Side-chain replacements in a nanobody against Theileria orientalis glutaredoxin

The site on Theileria orientalis glutaredoxin posed a mixed chemical problem: a binder had to satisfy the exposed backbone of a strand while accommodating the acidic, aromatic and aliphatic side chains around it. All structures and effects reported here were computed and, though plausible, have not been verified by experiment.

Target sequence: MSKLEDLGFKSKNITRRTFSTEGDLEKEIEEKLKKTIESEKILIFIKGTPEDPQCKYSAKMIEILNNYKLNDYAYINVFSHELLRKCVKNVSNWPTFPQLYIKGKLIGGCDVVDELHSSGELEKLF

Starting nanobody (VHH): QVQLVESGGGSVQPGESLRLSCQASGRNGHILTMAWYRQAPGKQRELVARIEFGGTGHYGDSAWGRFTISRDNTRNTVYLQMTSLNVEDTAVYYCNGAGPKDYDFLLEKFYWGRGTQVTVSS

Co-folded model of the target and the binder:
Amino acid sequence: MSKLEDLGFKSKNITRRTFSTEGDLEKEIEEKLKKTIESEKILIFIKGTPEDPQCKYSAKMIEILNNYKLNDYAYINVFSHELLRKCVKNVSNWPTFPQLYIKGKLIGGCDVVDELHSSGELEKLF
Amino acid sequence: QVQLVESGGGSVQPGESLRLSCQASGRNGHILTMAWYRQAPGKQRELVARIEFGGTGHYGDSAWGRFTISRDNTRNTVYLQMTSLNVEDTAVYYCNGAGPKDYDFLLEKFYWGRGTQVTVSS
């Protein structure tokens, strides 16, 4: 939330839309999430940001990714909107954060990704 | 797509100075925050300095008092002025950029350059 003041435009996109119910907003968020998962080569859902992770598992995921020469990746801070944690869990059918997607496929959370990293298998998925 | 290209690395002796530059180019995301990270052999990548679009800088412990970050928004370029270099500053220095994609309220992009080597040795 503090970074939204510096960027100045995320919350305004949300407020420009008229919704009849909270369920309608959830459906719109989930549809956007599905499109984003399909369009981004590498996407993580984390608590916080890569610069300031707000849980130890999100921090570990970022440290693992830093071992690879990635030109970029996308992230969504699941604390940036109150419905995001619910909506991401609904879309992914995965109960915890962080979550790593590569090429539209859910790879897993911190423990799964750590195992793949340690075995040398994660590099093959990028 | 956005590309970050670092320059200005090299080999120097203890006590000397270097100035690193990083220019963002290509079809734009909105890069609002730019930063320098470094990674020494066998160590984790660490923040050296970060600068906001408006010019406010933030420094990691390793840079305090010796390094200055600045940016030129008209050239989409960030600089790191490093002074009083010592052997512990030997690392690959990475340019980083961050910002929203397409004004999407949910989606952030985090971009890395390829890195530039800084070596301090006598």

Residues were numbered sequentially along each chain, not by an antibody scheme. In the starting model, CDR3 lay along the target strand, with binder Glu108, Phe110 and framework Trp112 forming backbone hydrogen bonds to target Tyr75, Tyr73 and Asn71, respectively. Each trial modified the current lead, which at first was the starting nanobody.

Trial 1. T33D + Y103N left computed binding about the same and was not kept. In CDR1, Thr33 had only grazed target Glu51, and aspartate put a like charge near it. Position 103 in CDR3 made no lasting target contact as tyrosine or asparagine. Any repulsion was not evident in the pair's net effect.

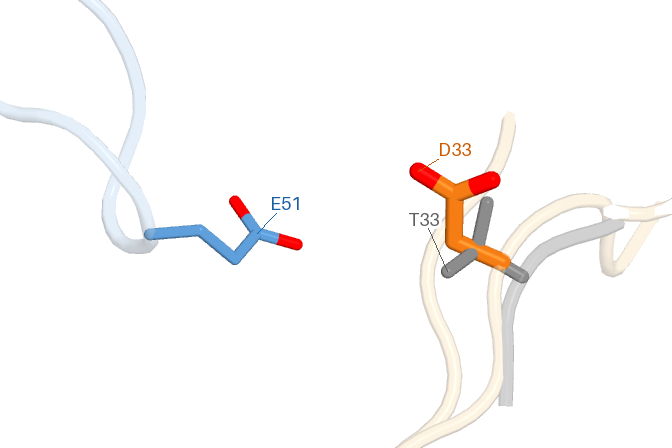
T33D beside target Glu51, with the old side chain in gray, the new one in orange and the target in blue. The close-ups each come from a single predicted structure, whose polar contacts are dashed; a bond that most other predictions lack is treated as absent in the text.

Trial 2. A98V, at the base of CDR3, gave a large predicted loss. Ala98 had no persistent contact with the target, yet the valine variant could not be placed on it reliably. The branched side chain may have disturbed the loop, but the contacts did not establish a cause.

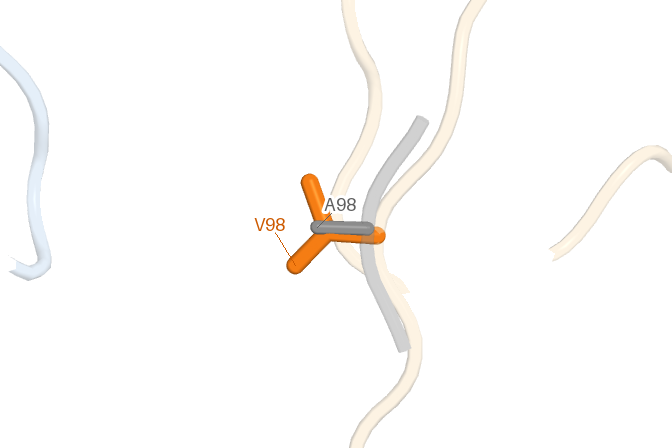
A98V, with no target residue near enough to draw.

Trial 3. The predicted effect of R50Y, in CDR2, was negative. Arg50 had lightly touched target Glu51, whereas with tyrosine the binding geometry became uncertain. Because opposite charges attract at a distance, the arginine may have contributed more than its marginal contact suggested.

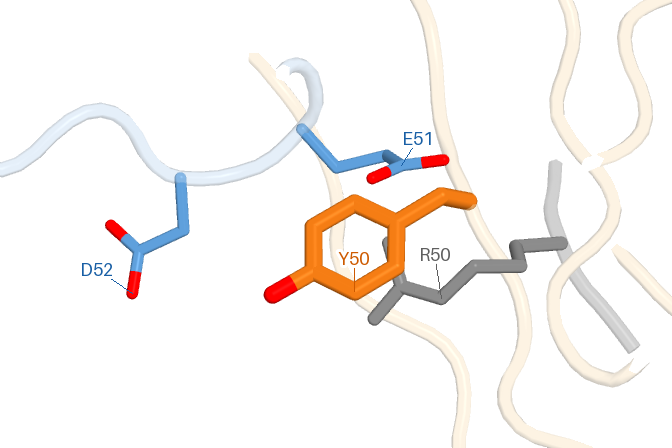
R50Y with target Glu51 and Asp52.

Trial 4. With F105H + Y111H, both in CDR3, computed binding went down sharply. Binder Phe105 had no regular target partner, while Tyr111 had rested against target Asp72. With smaller, polar histidines at these positions, no dependable complex emerged, and the loss could not be assigned to either replacement alone.

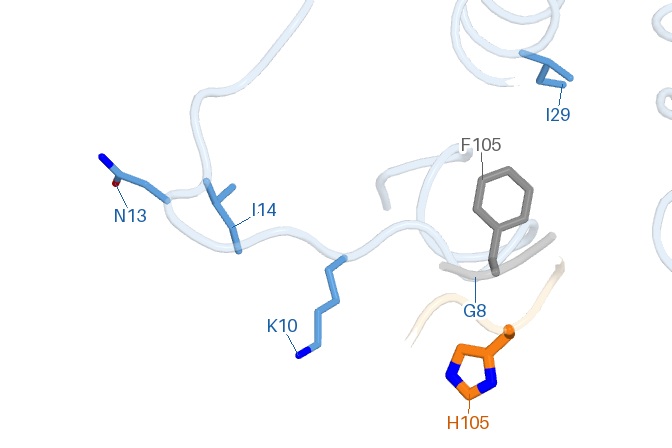
F105H with target Gly8, Lys10, Asn13, Ile14 and Ile29.

Trial 5. K109L, in CDR3, was predicted to diminish binding. Lys109 had formed salt bridges with target Glu40 and Asp72 and lain against Asp72 and Ala74. The leucine variant had no well-defined binding mode, plausibly because a neutral side chain could not complement those carboxylates.

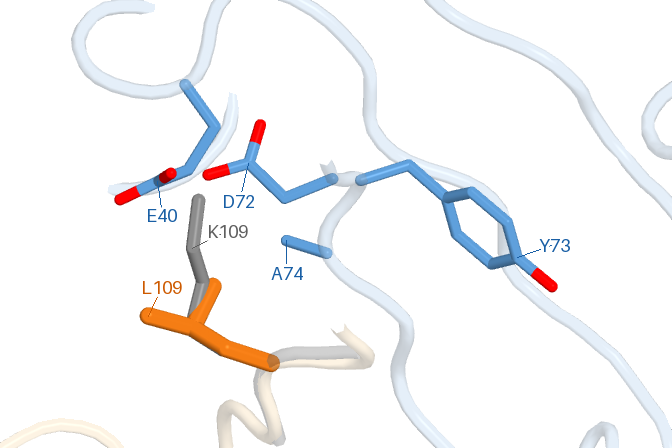
K109L with target Glu40, Asp72, Tyr73 and Ala74.

Trial 6. E108S, in CDR3, produced a large predicted gain, and the variant became the current lead. Like glutamate, serine lay against target Tyr75 and shared a backbone hydrogen bond with it, while neighboring binder Lys109 gained contact with target Tyr73. A shorter side chain may have let the paired strands settle together, and removing a negative charge may also have helped at this acidic site.

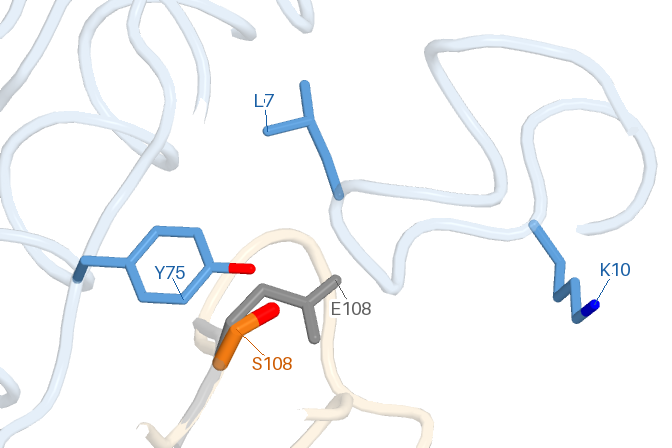
E108S with target Leu7, Lys10 and Tyr75.

Trial 7. G99S lowered computed binding. Neither glycine nor serine at this CDR3 position engaged the target consistently, so contacts did not explain the result. Glycine may have permitted a loop conformation less accessible to serine.

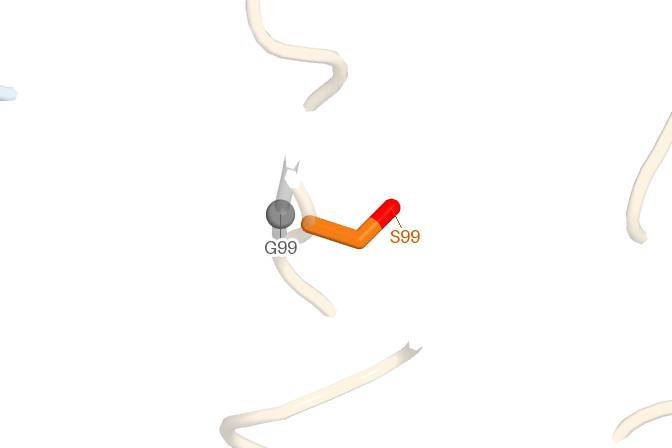
G99S, with no target residue within drawing range.

Trial 8. S108L had a negative predicted effect, and serine was retained. Leucine preserved the backbone hydrogen bond and packing with target Tyr75, but binder framework Gln44 lost contact with target Glu63. Since leucine is uncharged, the result suggested that bulk at position 108 was itself unfavorable, perhaps by shifting how the nanobody sat.

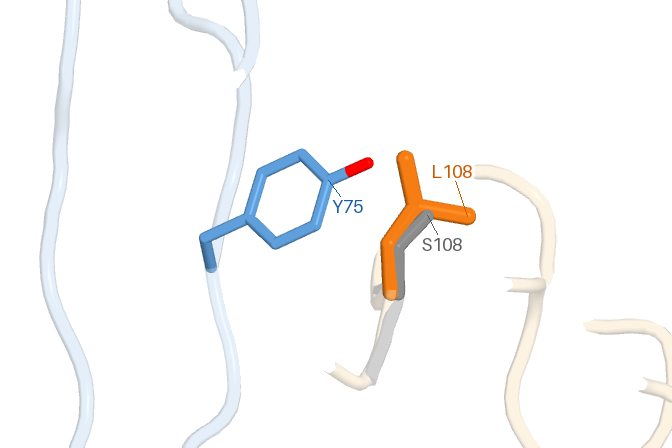
S108L beside target Tyr75.

Trial 9. F110I, in CDR3, was predicted to boost binding and was carried forward with E108S. Phenylalanine had contacted target Pro50, Glu51, Tyr73 and Tyr75. Isoleucine gave up Glu51 but kept the others, along with the backbone hydrogen bond to Tyr73. The smaller aliphatic group may have fitted the proline and tyrosine rings without crowding the acid.

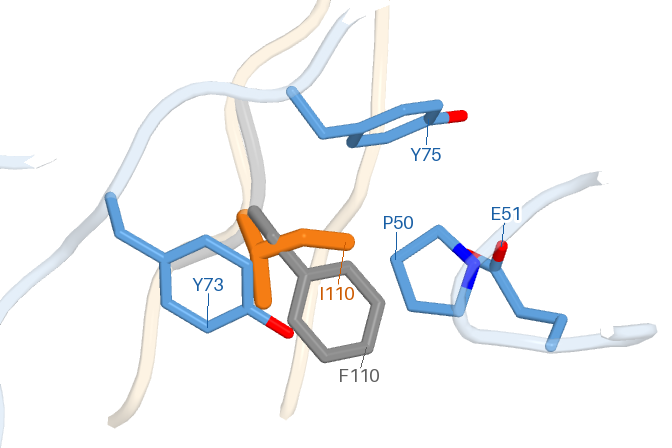
F110I with target Pro50, Glu51, Tyr73 and Tyr75.

Trial 10. A large predicted loss followed K101S + Y111R, both in CDR3. Lys101 had formed a salt bridge with target Glu40, and Tyr111 had leaned on target Asp72; the variant had no reliable placement. Offering an arginine near Asp72 was therefore not enough to preserve the modelled complex, although the separate effects remained unknown.

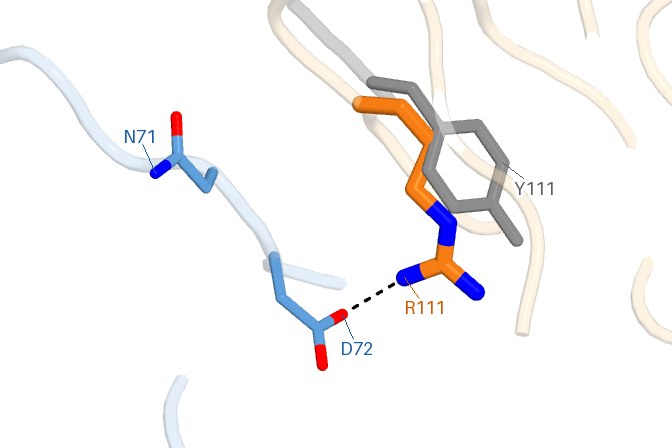
Y111R with target Asn71 and Asp72.

Trial 11. K109R sent computed binding steeply down. Arginine maintained the salt bridges to target Glu40 and Asp72 and still lay against Asp72, but lacked lysine's packing with Tyr73 and Ala74. Together with the leucine result, this implied that the position needed both a positive charge and lysine's slender shape.

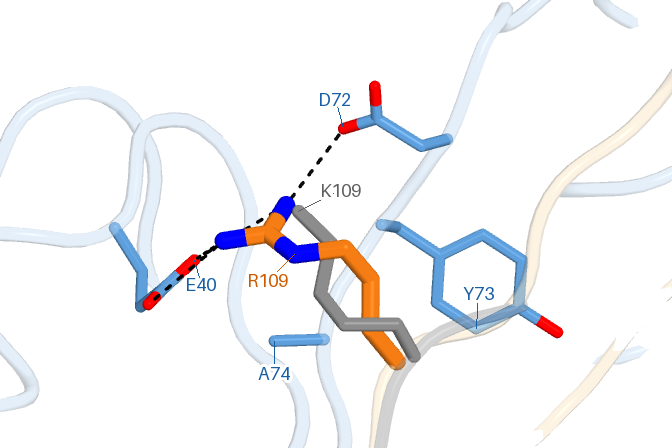
K109R with target Glu40, Asp72, Tyr73 and Ala74.

Trial 12. For D104G, in CDR3, the predicted effect was negative. Asp104 only brushed target Lys32 in the current lead. Glycine instead skimmed target Glu5, Asp6 and Gly8, and binder Leu106 picked up contact with target Ser80. Losing the attraction to Lys32, or gaining flexibility, may have let the loop drift.

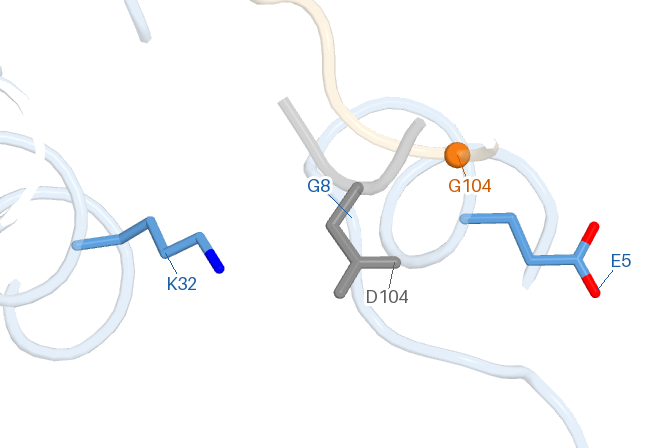
D104G with target Glu5, Gly8 and Lys32.

Trial 13. G57T, in CDR2, was neutral for predicted binding and was not adopted. Neither residue made sustained contact with the target, consistent with a position outside the interface that had room for a side chain.

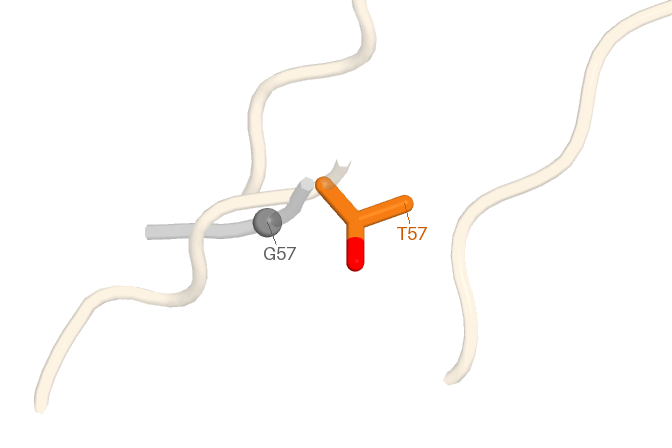
G57T, with no target residue close enough to show.

Trial 14. Computed binding went up with F105L + L107V, and both CDR3 replacements entered the current lead. Position 105 still had no stable target contact. Leu107 had touched target Thr36, Glu40, Ala74 and Ile76, of which valine retained Thr36 and Ile76. Elsewhere, binder framework Arg45 gained a hydrogen bond to the backbone of target Asn66, and binder Asp104 settled against target Lys32. Smaller hydrophobic groups may have improved the overall seating, but neither replacement was tested alone.

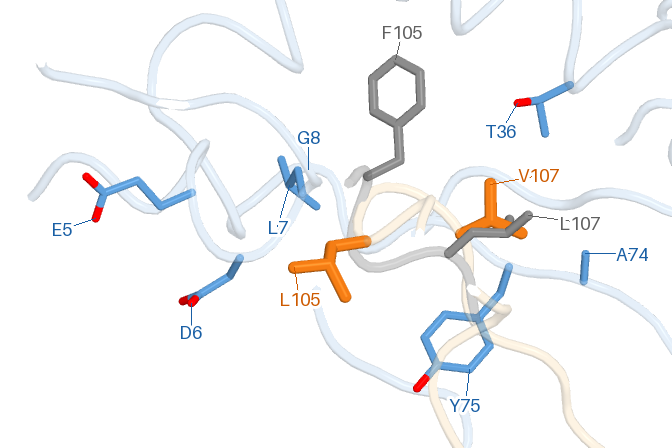
F105L + L107V with target Glu5 to Gly8, Thr36, Ala74 and Tyr75.

Trial 15. K109R, now applied to the updated lead, gave a predicted loss. Arginine kept the salt bridge to target Glu40 and still touched Asp72, but lost the Asp72 salt bridge and the packing with Tyr73 and Ala74. Binder Arg45 also disengaged from target Asn66, and binder Asp104 no longer lay against target Lys32. The preference for lysine thus held in both backgrounds.

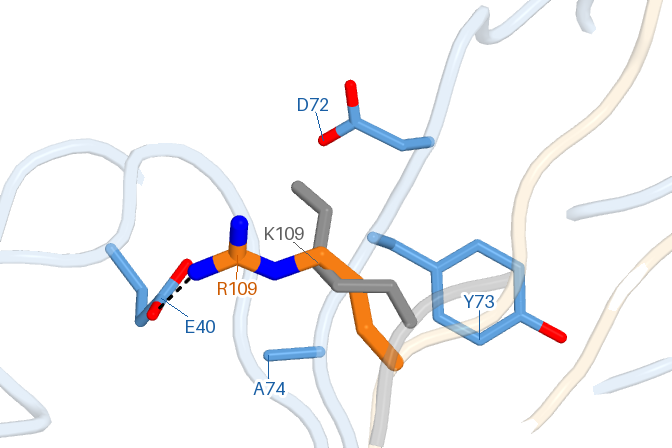
K109R among target Glu40, Asp72, Tyr73 and Ala74.

Trial 16. A98V + D104G was predicted to diminish binding greatly. Ala98 had just reached target Glu51, whereas valine pressed against Glu51 and Tyr75. Gly104 lost the salt bridge and packing that aspartate had made with target Lys32. Each replacement had been unfavorable alone in an earlier lead, and valine's added contacts did not rescue the pair.

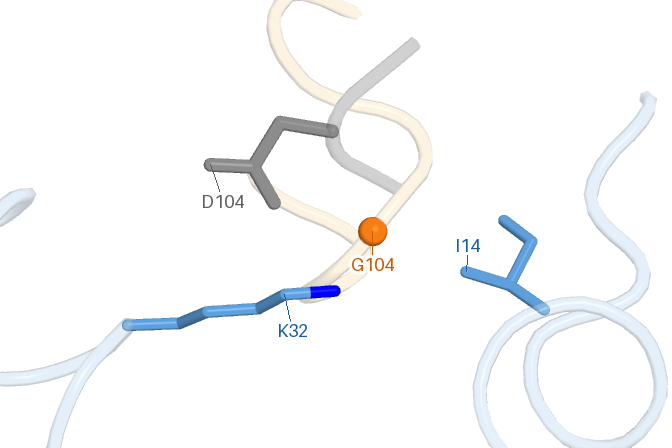
D104G with target Ile14 and Lys32, the old binder superimposed on the new pose.

Trial 17. L106F, in CDR3, made little difference to computed binding, so leucine stayed. Leu106 had rested on target Phe9, while phenylalanine lay against target Ser80, and binder Arg45 lost its packing with target Asn66. The change of partners suggested that position 106 was not confined to one closely fitted pocket.

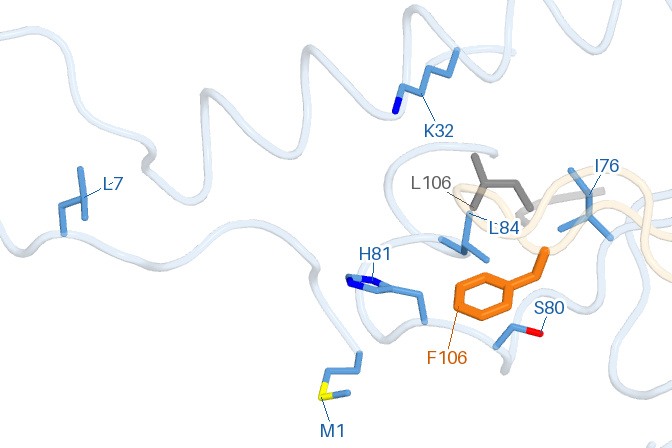
L106F with nearby target residues, including Leu7, Ile76, Ser80 and Leu84.

Trial 18. With S108G, predicted binding was essentially unchanged, and the current lead stood. Glycine kept the backbone hydrogen bond to target Tyr75 but no longer packed against it. Packing was also lost between binder Arg45 and target Asn66, and between binder Asp104 and target Lys32. Serine's advantage over glutamate and leucine therefore seemed to owe more to small size than to its hydroxyl.

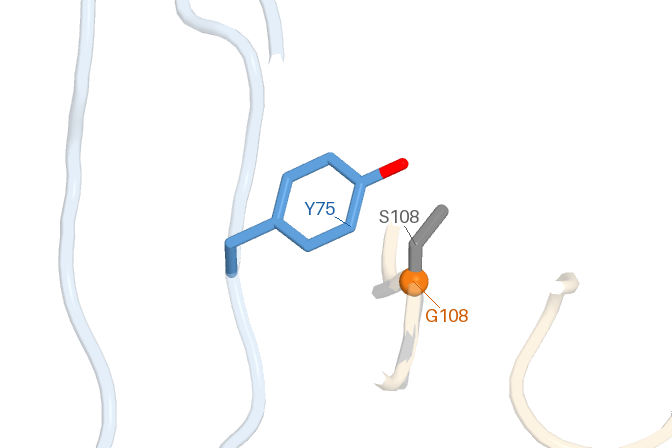
S108G beside target Tyr75.

The best design overall carried F105L + L107V + E108S + F110I. It showed a large predicted gain over the starting nanobody, and its interface was modelled with confidence.

Final sequence: QVQLVESGGGSVQPGESLRLSCQASGRNGHILTMAWYRQAPGKQRELVARIEFGGTGHYGDSAWGRFTISRDNTRNTVYLQMTSLNVEDTAVYYCNGAGPKDYDLLVSKIYWGRGTQVTVSS

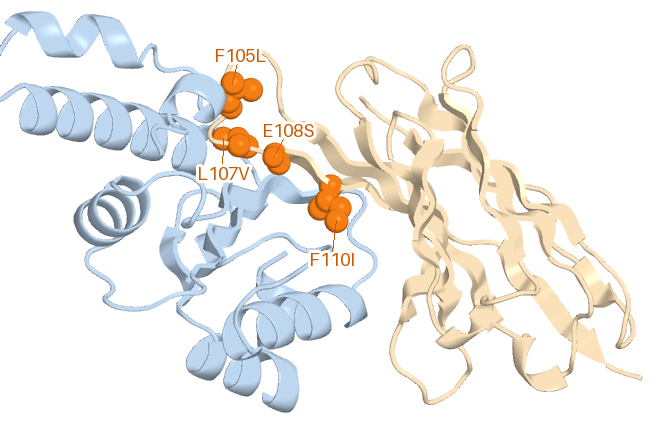
The final complex, with the target in pale blue, the binder in pale orange and the side chains that differ from the start as orange spheres.

Overall, the predictions favored a binder that paired its backbone at positions 108, 110 and 112 with target Tyr75, Tyr73 and Asn71. Along that strand, they preferred a small residue at 108, lysine at 109 to bridge target Glu40 and Asp72, and isoleucine over phenylalanine at 110, against target Pro50 and Tyr73. Binder Val107, facing target Thr36 and Ile76, was favored jointly with Leu105, while position 106 accepted leucine or phenylalanine.

Around this core, the favored design matched charges, with binder Asp104 at target Lys32, binder Lys101 at target Glu40 and binder Arg50 near target Glu51. Framework Gln44 and Arg45 added hydrogen bonds to target Glu63 and Asn66, though neither was varied. The predictions argued against glutamate or leucine at 108, leucine or arginine at 109, glycine at 104, tyrosine at 50, and enlarging Ala98 or Gly99 at the loop base. Binder Lys101 and Tyr111 also appeared worth keeping, although they were changed only in combination with other replacements.